Tuning a nanobody against a Flavobacterium DUF4907 protein

The target is a DUF4907 domain-containing protein from Flavobacterium sp. 9R, possibly just one domain of it. The site is mainly helical, with a little strand and loop alongside.

Target sequence: MIINVLTKNCWQNGQQFLKIKYKNGLPALVFAFFLYACSPKKEYQLETIKVNNGWGYTITLGDKTIIKQTIIPVISKEKSFETEKDALKLGTLVVDKLNHDLSPTITKKDIILLAIKI

Starting nanobody: QVQLQESGGGLVQAGGSLRVSCAASGRTSDILAMAWFRQAPGKEREFLAAMLLVLTAKYGDSVRGRFTISRDYAKNSVDLQLDGLRPEDTAVYYCAASDNPYNVVNLESYEYWGQGTQVTVSS

Structure prediction before any mutation:
């Protein structure tokens, strides 16, 4: 009897074979079952946050905060995002990059393309 | 304030391919997700694919592996490549856009819609 399939790597590894012996006279289908331990796939989650003089965002993976950004990057002064929308726009780009294993580094070009108020 | 215009629909034989395109105009810097849906006669509008900004894509289960979404950020456009087409893919294909990156598979998340482009797949 297959008991648990719990890991995120159950189908990707293919190394975890559970061989189950049948009693005489039972169908052979049960011995083809594989026991896997799989975690659900985790996704980056973006939330905007209110800060003293504006907005920022956090990005979490599972229950772990990966990024907390309270200041607009790449500009010369320390300034928070003027609007929640601007924080959401830049945070969305960072998630987009992280989903593709790219550096979450923001450039001045990114600020211009997203029309972030500075 | 965002306008969407689809193009590239038409008639194609089963097993064939087609590319539908969606051009966005207006305040496009606020768009955080773009998506494709379709609606066959007598059916509900079905999610096909969504693109988060320029890289991250999600696909509906019925089209996974056959359809590919891509976005050309310089042209403010999103395309859907339709491969391995079957007669049951016959539908009006709709482009949608949202200024919100959440719940991109739900049609309720989209504020802006195009008028649709017909795709007809003959057997």
């Amino acid at each position: 009897m297959i008991i648990n399939v719990l890991t995120k790597n159950c189908w990707q590894n293919g190394q975890q074979f559970l061989k189950i012996k049948y009693k005489n006279g039972l169908p052979a289908l049960v011995f083809a079952f594989f026991l896997y331990a799989c975690s659900p796939k985790k996704e980056y989650q973006l939330e905007t946050i209110k800060v003293n003089n504006g907005w920022g965002y956090t990005i979490t993976l599972g229950d772990k905060t990966i990024i907390k950004q309270t200041i607009i990057p790449v500009i010369s002064k320390e300034k928070s995002f003027e609007t929640e929308k601007d924080a959401l726009k830049l945070g969305t780009l960072v998630v987009d990059k992280l989903n593709h294993d790219l550096s979450p580094t923001i450039t001045k070009k990114d600020i211009i393309l997203l029309a972030i108020k500075i | 304030q965002v306008q969407l215009q689809e193009s590239g629909g038409g008639l194609v034989q089963a097993g064939g391919s087609l590319r539908v395109s969606c051009a966005a105009s207006g305040r496009t810097s606020d768009i955080l997700a773009m998506a494709w849906f379709r609606q066959a006669p007598g059916k509900e509008r079905e999610f096909l694919a969504a693109m988060l900004l320029v890289l991250t894509a999600k696909y509906g289960d019925s089209v996974r592996g056959r359809f590919t979404i891509s976005r050309d950020y310089a042209k403010n456009s999103v395309d859907l490549q339709l491969d391995g087409l079957r007669p049951e893919d016959t539908a009006v294909y709709y482009c949608a856009a949202s200024d919100n990156p959440y719940n991109v598979v739900n049609l309720e998340s989209y504020e802006y819609w195009g008028q649709g482009t017909q795709v007809t797949v003959s057997s």

All structures and binding outcomes here are computer predictions, not measurements. Numbering runs sequentially along each chain, without an antibody scheme. Replacements are always in the binder, and the residues they contact are the target's. Each trial builds on, and is compared with, the best design so far, initially the starting nanobody.

Trial 1. What do p.Asp30Trp, p.Leu52Gln and p.Pro101Thr do together? In CDR1, Asp30 rests against Lys85 and forms a salt bridge with Lys89; Leu52 in CDR2 meets Thr92, and Pro101 in CDR3 meets Leu88. Prediction: the variant is far less likely to bind, by the model. It has no reliable pose, and no single replacement can be blamed.

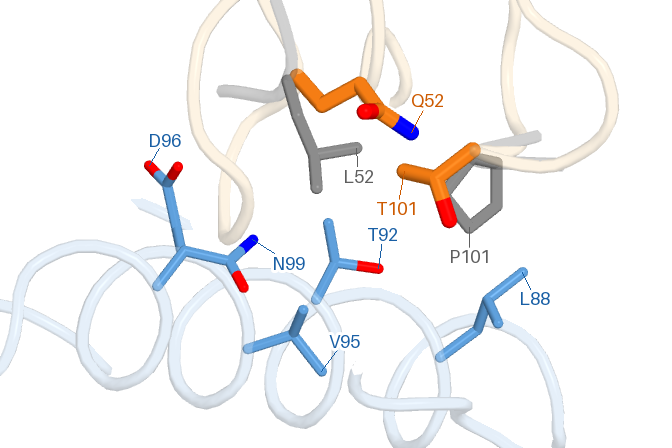
p.Pro101Thr and p.Leu52Gln overlaid on the earlier pose near Leu88, Thr92 and Asp96, with old side chains gray, new ones orange and target residues blue. The close-ups each come from a single predicted structure, whose polar contacts are dashed; only those that persist from model to model count as bonds in the text.

Trial 2. How does p.Thr56Leu fare in CDR2? Thr56 hydrogen-bonds to the target's Asp96 and Asn99, and its backbone also bonds to Asp96. Prediction: it scores far below the start. No convincing pose emerges, plausibly because leucine lacks the hydroxyl that suits these polar partners.

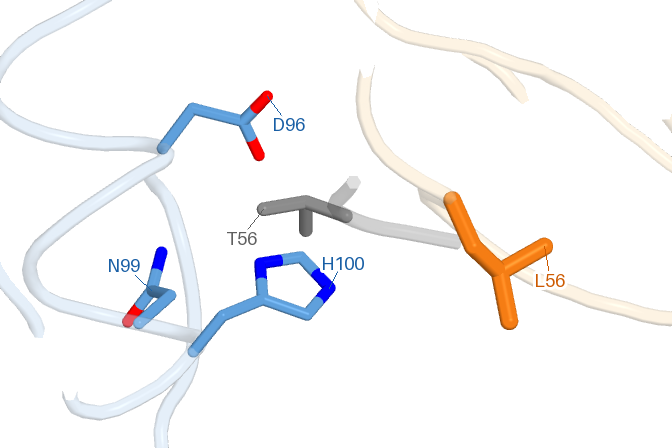
p.Thr56Leu beside the target's Asp96, Asn99 and His100.

Trial 3. What follows from combining p.Ser29Gly, p.Leu52Ala and p.Leu55Phe? Ser29 in CDR1 grazes Lys89, Leu114 and Ala115, and Leu52 meets Thr92. Leu55 in CDR2 lies against Asp96 and His100, bonding to both through its backbone. Prediction: predicted binding is greatly reduced. The model cannot place the binder with confidence, leaving the individual effects unresolved.

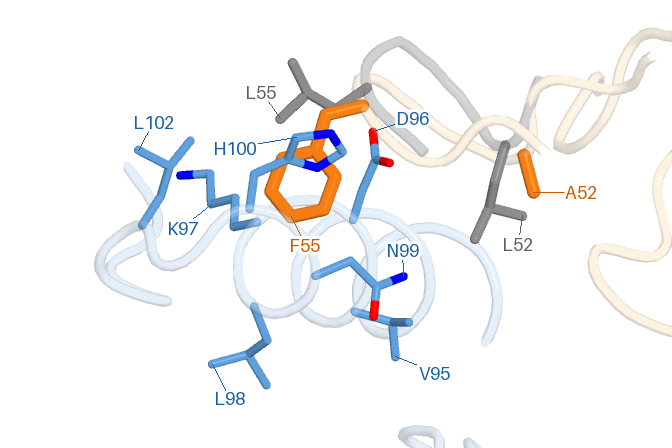
p.Leu55Phe and p.Leu52Ala overlaid on the earlier pose near Asp96, Lys97 and His100.

Trial 4. What about p.Leu55Phe alone, at that same contact with Asp96 and His100? Prediction: predicted affinity is higher, and this becomes the best design so far. Phe55 keeps both backbone bonds and also reaches the target's Lys97 and Leu102, probably because its ring covers more surface. The loss in trial 3 therefore seems to involve the other replacements.

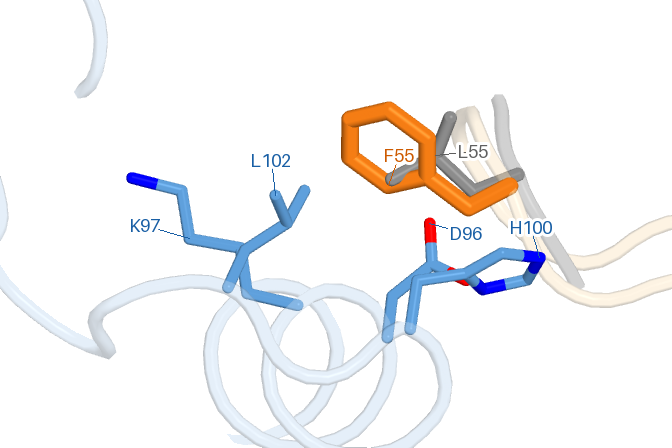
p.Leu55Phe with the target's Asp96, Lys97, His100 and Leu102.

Trial 5. Does p.Glu108Pro matter, given that Glu108 in CDR3 has no lasting target contact? Prediction: predicted binding is essentially unchanged, and the replacement is not kept. Proline also stays clear of the target. The binder's Thr56 stops packing against Asn99, at no evident cost.

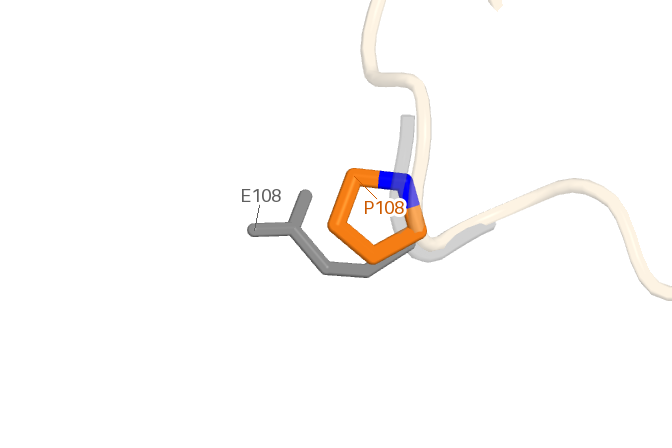
p.Glu108Pro, with no target residue near enough to draw.

Trial 6. What happens with p.Val54Met in CDR2, where valine offers only a backbone hydrogen bond to Asp96? Prediction: the variant is a better predicted binder, and Met54 is carried forward. The bond remains, and the longer, flexible side chain reaches Leu93, a hydrophobic contact that likely explains the gain.

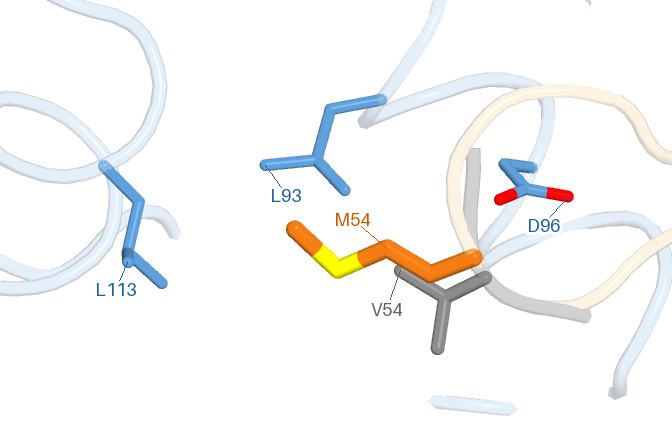
p.Val54Met near Leu93, Asp96 and Leu113.

Trial 7. What does p.Asn100Gln do in CDR3, where the binder's Asn100 makes no consistent contact? Prediction: it scores about level with the best design so far and is set aside. The longer glutamine brushes Lys85 and Leu88, apparently too lightly to matter.

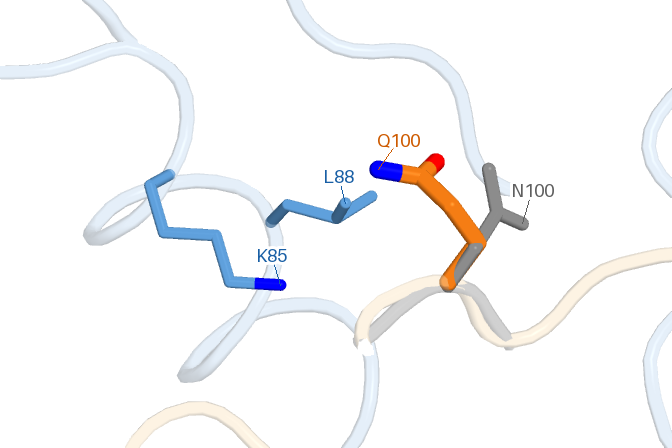
p.Asn100Gln near Lys85 and Leu88, with the old binder overlaid on the new pose.

Trial 8. How does the interface respond to p.Asp30Lys? Asp30 lies against Lys85 and pairs with Lys89. Prediction: predicted affinity is much lower. Lys30 holds no stable contact, most likely because a positive side chain loses the salt bridge and is repelled by both lysines.

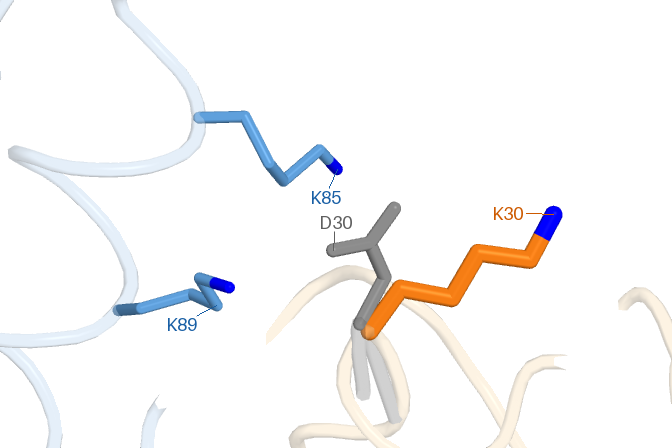
p.Asp30Lys with Lys85 and Lys89.

Trial 9. What is the effect of p.Leu52Ser, at the CDR2 contact with Thr92? Prediction: the design is far less likely to bind, by the model. No dependable pose is found. Small, polar serine presumably cannot fill the space that leucine occupies against the helix.

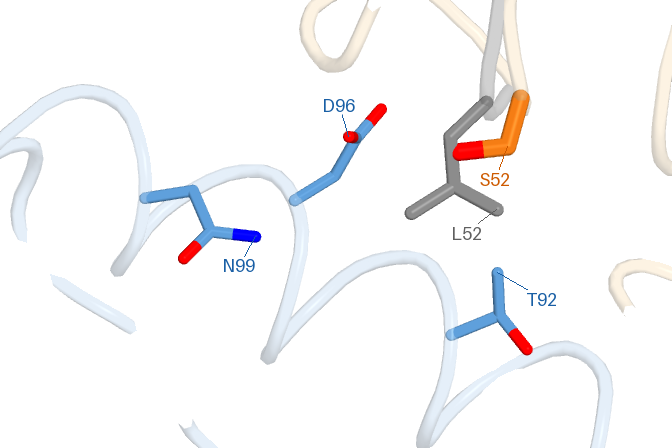
p.Leu52Ser near the target's Thr92, Asp96 and Asn99.

Trial 10. Where does p.Phe55Val lead? Phe55 covers the target's Asp96, Lys97, His100 and Leu102, with backbone bonds to Asp96 and His100. Prediction: it scores far below the best design so far. Valine still meets Asp96 and His100, but loses Lys97, Leu102 and the bond to His100. With trial 4, this suggests that the position rewards a large side chain.

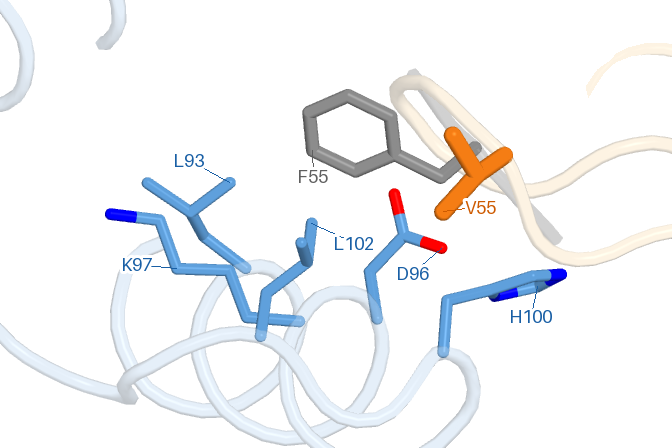
p.Phe55Val with the target's Asp96, Lys97, His100 and Leu102.

Trial 11. How do p.Ser29Ile, p.Asp30Glu and p.Asp99Ser act together? Ser29 skims Lys89, Leu114 and Ala115, while Asp30 engages Lys85 and Lys89. In CDR3, the binder's Asp99 now bonds to Lys85 through its backbone. Prediction: predicted binding is reduced. Ile29 settles against Leu114 and Ala115, and Met54 gains Leu113, but Glu30 only grazes Lys85 and Ser99 only grazes Leu88. The lost salt bridge may outweigh the added packing, though no replacement is isolated.

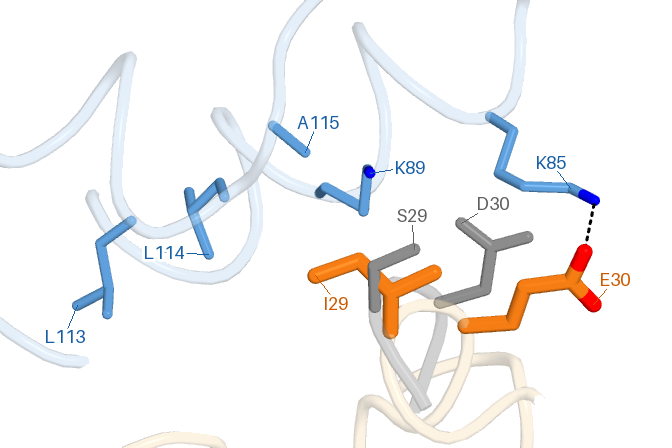
p.Ser29Ile and p.Asp30Glu near Lys85, Lys89, Leu114 and Ala115.

Trial 12. What does p.Ser29Asp bring to serine's light contact with Lys89, Leu114 and Ala115? Prediction: the result is a poorer predicted binder. Aspartate makes the same faint contacts and no salt bridge with Lys89, so the contacts do not explain the drop.

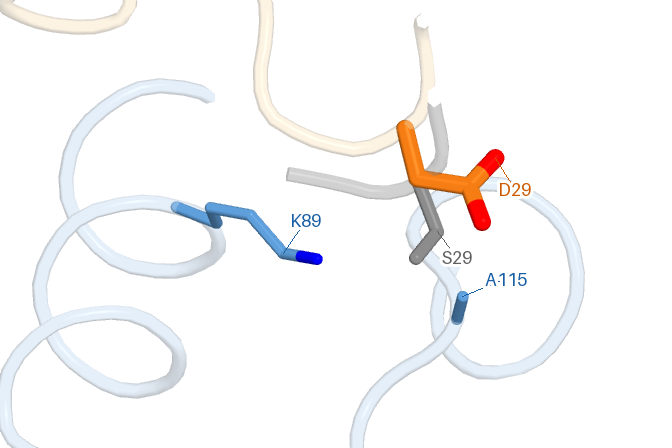
p.Ser29Asp beside Lys89 and Ala115.

Trial 13. What comes of p.Asp99Met, p.Asn100Gln and p.Glu108Pro, all in CDR3? Asp99 has its backbone bond to Lys85, while the other two lack regular contacts. Prediction: predicted binding is improved, and all three are carried forward. Met99 and Gln100 just brush Leu88, and Pro108 stays clear. The binder's Asp30 gains a salt bridge with Lys85, which may help, although its Arg27 now sits near that like charge. Gln100 and Pro108 are each neutral alone, but Met99 is untested alone, so credit belongs to the combination.

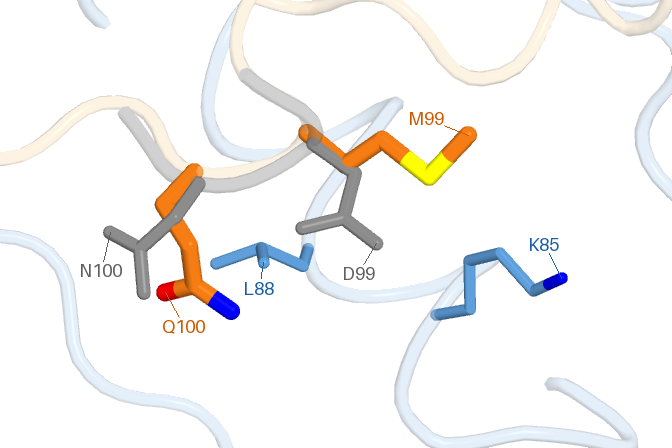
p.Asp99Met and p.Asn100Gln near Lys85 and Leu88.

Trial 14. How do p.Leu53Val, p.Met54Val and p.Gln100Asn fare? Leu53 in CDR2 lies against Thr92 and Leu93, Met54 meets Leu93 and bonds to Asp96 through its backbone, and Gln100 skims Leu88. Prediction: predicted affinity is far lower. Val53 keeps both partners and adds Asp96, but Val54 loses Leu93 and Asn100 loses Leu88. Undoing the gain of trial 6 probably contributes, though the effects cannot be separated.

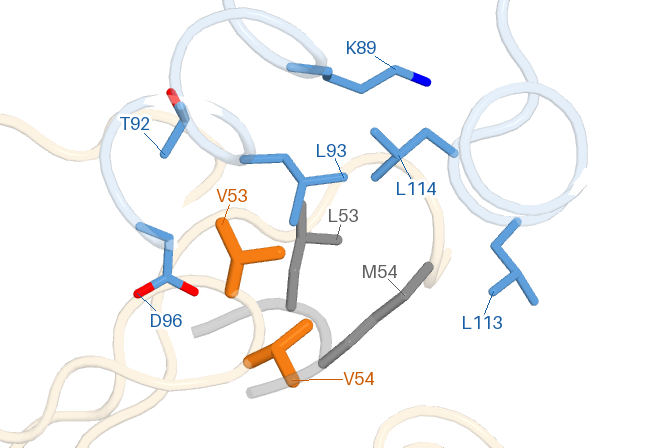
p.Leu53Val and p.Met54Val near Thr92, Leu93 and Asp96.

Trial 15. What does p.Leu52Lys do, now that Leu52 rests against both Thr92 and Asp96? Prediction: the variant is much less likely to bind, by the model. It yields no trustworthy pose. Burying a charge here may cost more than any pairing with Asp96 could repay.

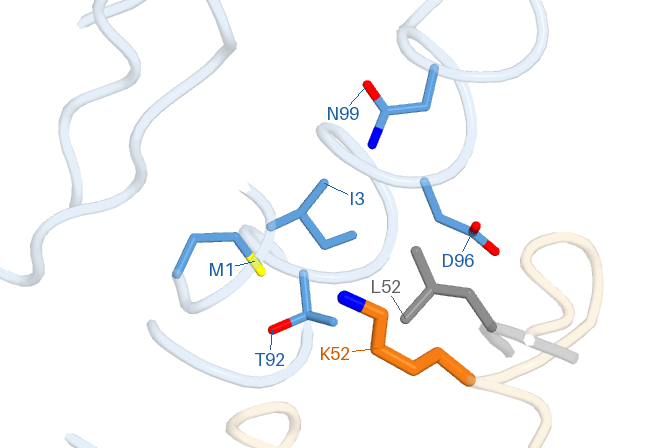
p.Leu52Lys near the target's Thr92, Asp96 and Asn99.

Trial 16. And p.Leu52Met, at the same contact with Thr92 and Asp96? Prediction: it scores below the best design so far, though less severely than serine or lysine. Methionine retains both contacts, so these do not explain the loss; leucine's branched shape may simply fit better.

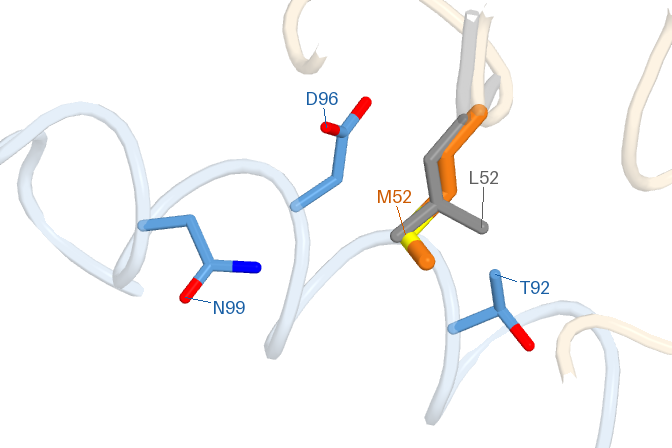
p.Leu52Met near the target's Thr92, Asp96 and Asn99.

Trial 17. What results from p.Arg27Asn, p.Leu53Pro and p.Pro101Phe? Arg27 in CDR1 sits near the like-charged Lys85, Leu53 meets Thr92 and Leu93, and Pro101 meets Leu88 and Thr92. Prediction: predicted binding is sharply reduced, and no credible pose remains. Proline might distort CDR2, or phenylalanine might crowd the helix, but neither is tested alone.

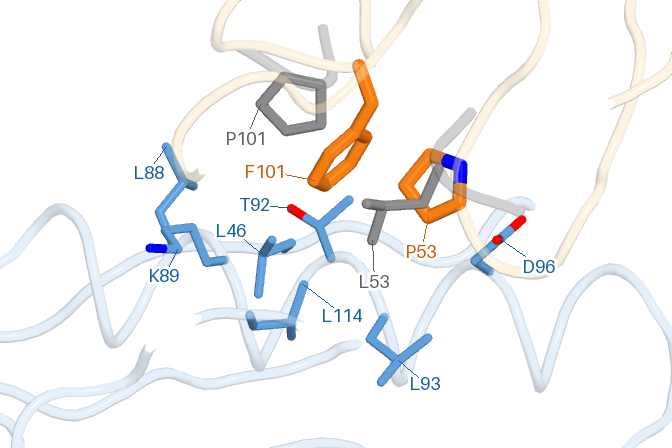
p.Pro101Phe and p.Leu53Pro overlaid on the earlier pose near Leu88, Thr92 and Leu93.

The overall best is the design from trial 13, carrying p.Val54Met, p.Leu55Phe, p.Asp99Met, p.Asn100Gln and p.Glu108Pro. It is a far better predicted binder than the start, with moderate confidence in its modelled interface.

Final sequence: QVQLQESGGGLVQAGGSLRVSCAASGRTSDILAMAWFRQAPGKEREFLAAMLLMFTAKYGDSVRGRFTISRDYAKNSVDLQLDGLRPEDTAVYYCAASMQPYNVVNLPSYEYWGQGTQVTVSS

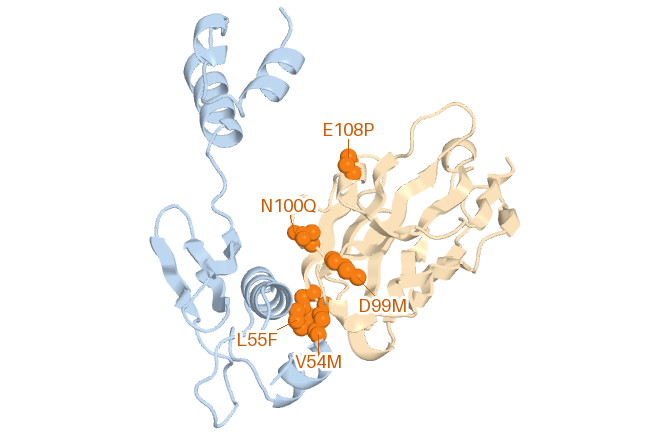
The final complex, with the target pale blue, the binder pale orange and side chains that differ from the start as orange spheres.

The predictions favor a binder that lays hydrophobic CDR2 side chains along the target's helix while its backbone at positions 54 to 56 hydrogen-bonds to Asp96. They favor leucine at 52 against Thr92, methionine at 54 reaching Leu93, a large aromatic at 55 spanning Lys97, His100 and Leu102, and threonine's hydroxyl at 56. In CDR1 they favor aspartate at 30, facing Lys85 and Lys89.

The binder's Leu32, Leu53, Pro101 and Tyr102 supply further packing between Leu88 and Leu93, with Tyr102 also bonding to the target's Leu46 backbone, and framework Tyr73 meets Leu113 and Leu114. None of these is varied alone. Binder positions 100 and 108 appear tolerant, and Met99 is supported only in combination. The predictions argue against a positive charge at 30, aspartate at 29, small polar or charged residues at 52, valine at 54 or 55, and leucine at 56.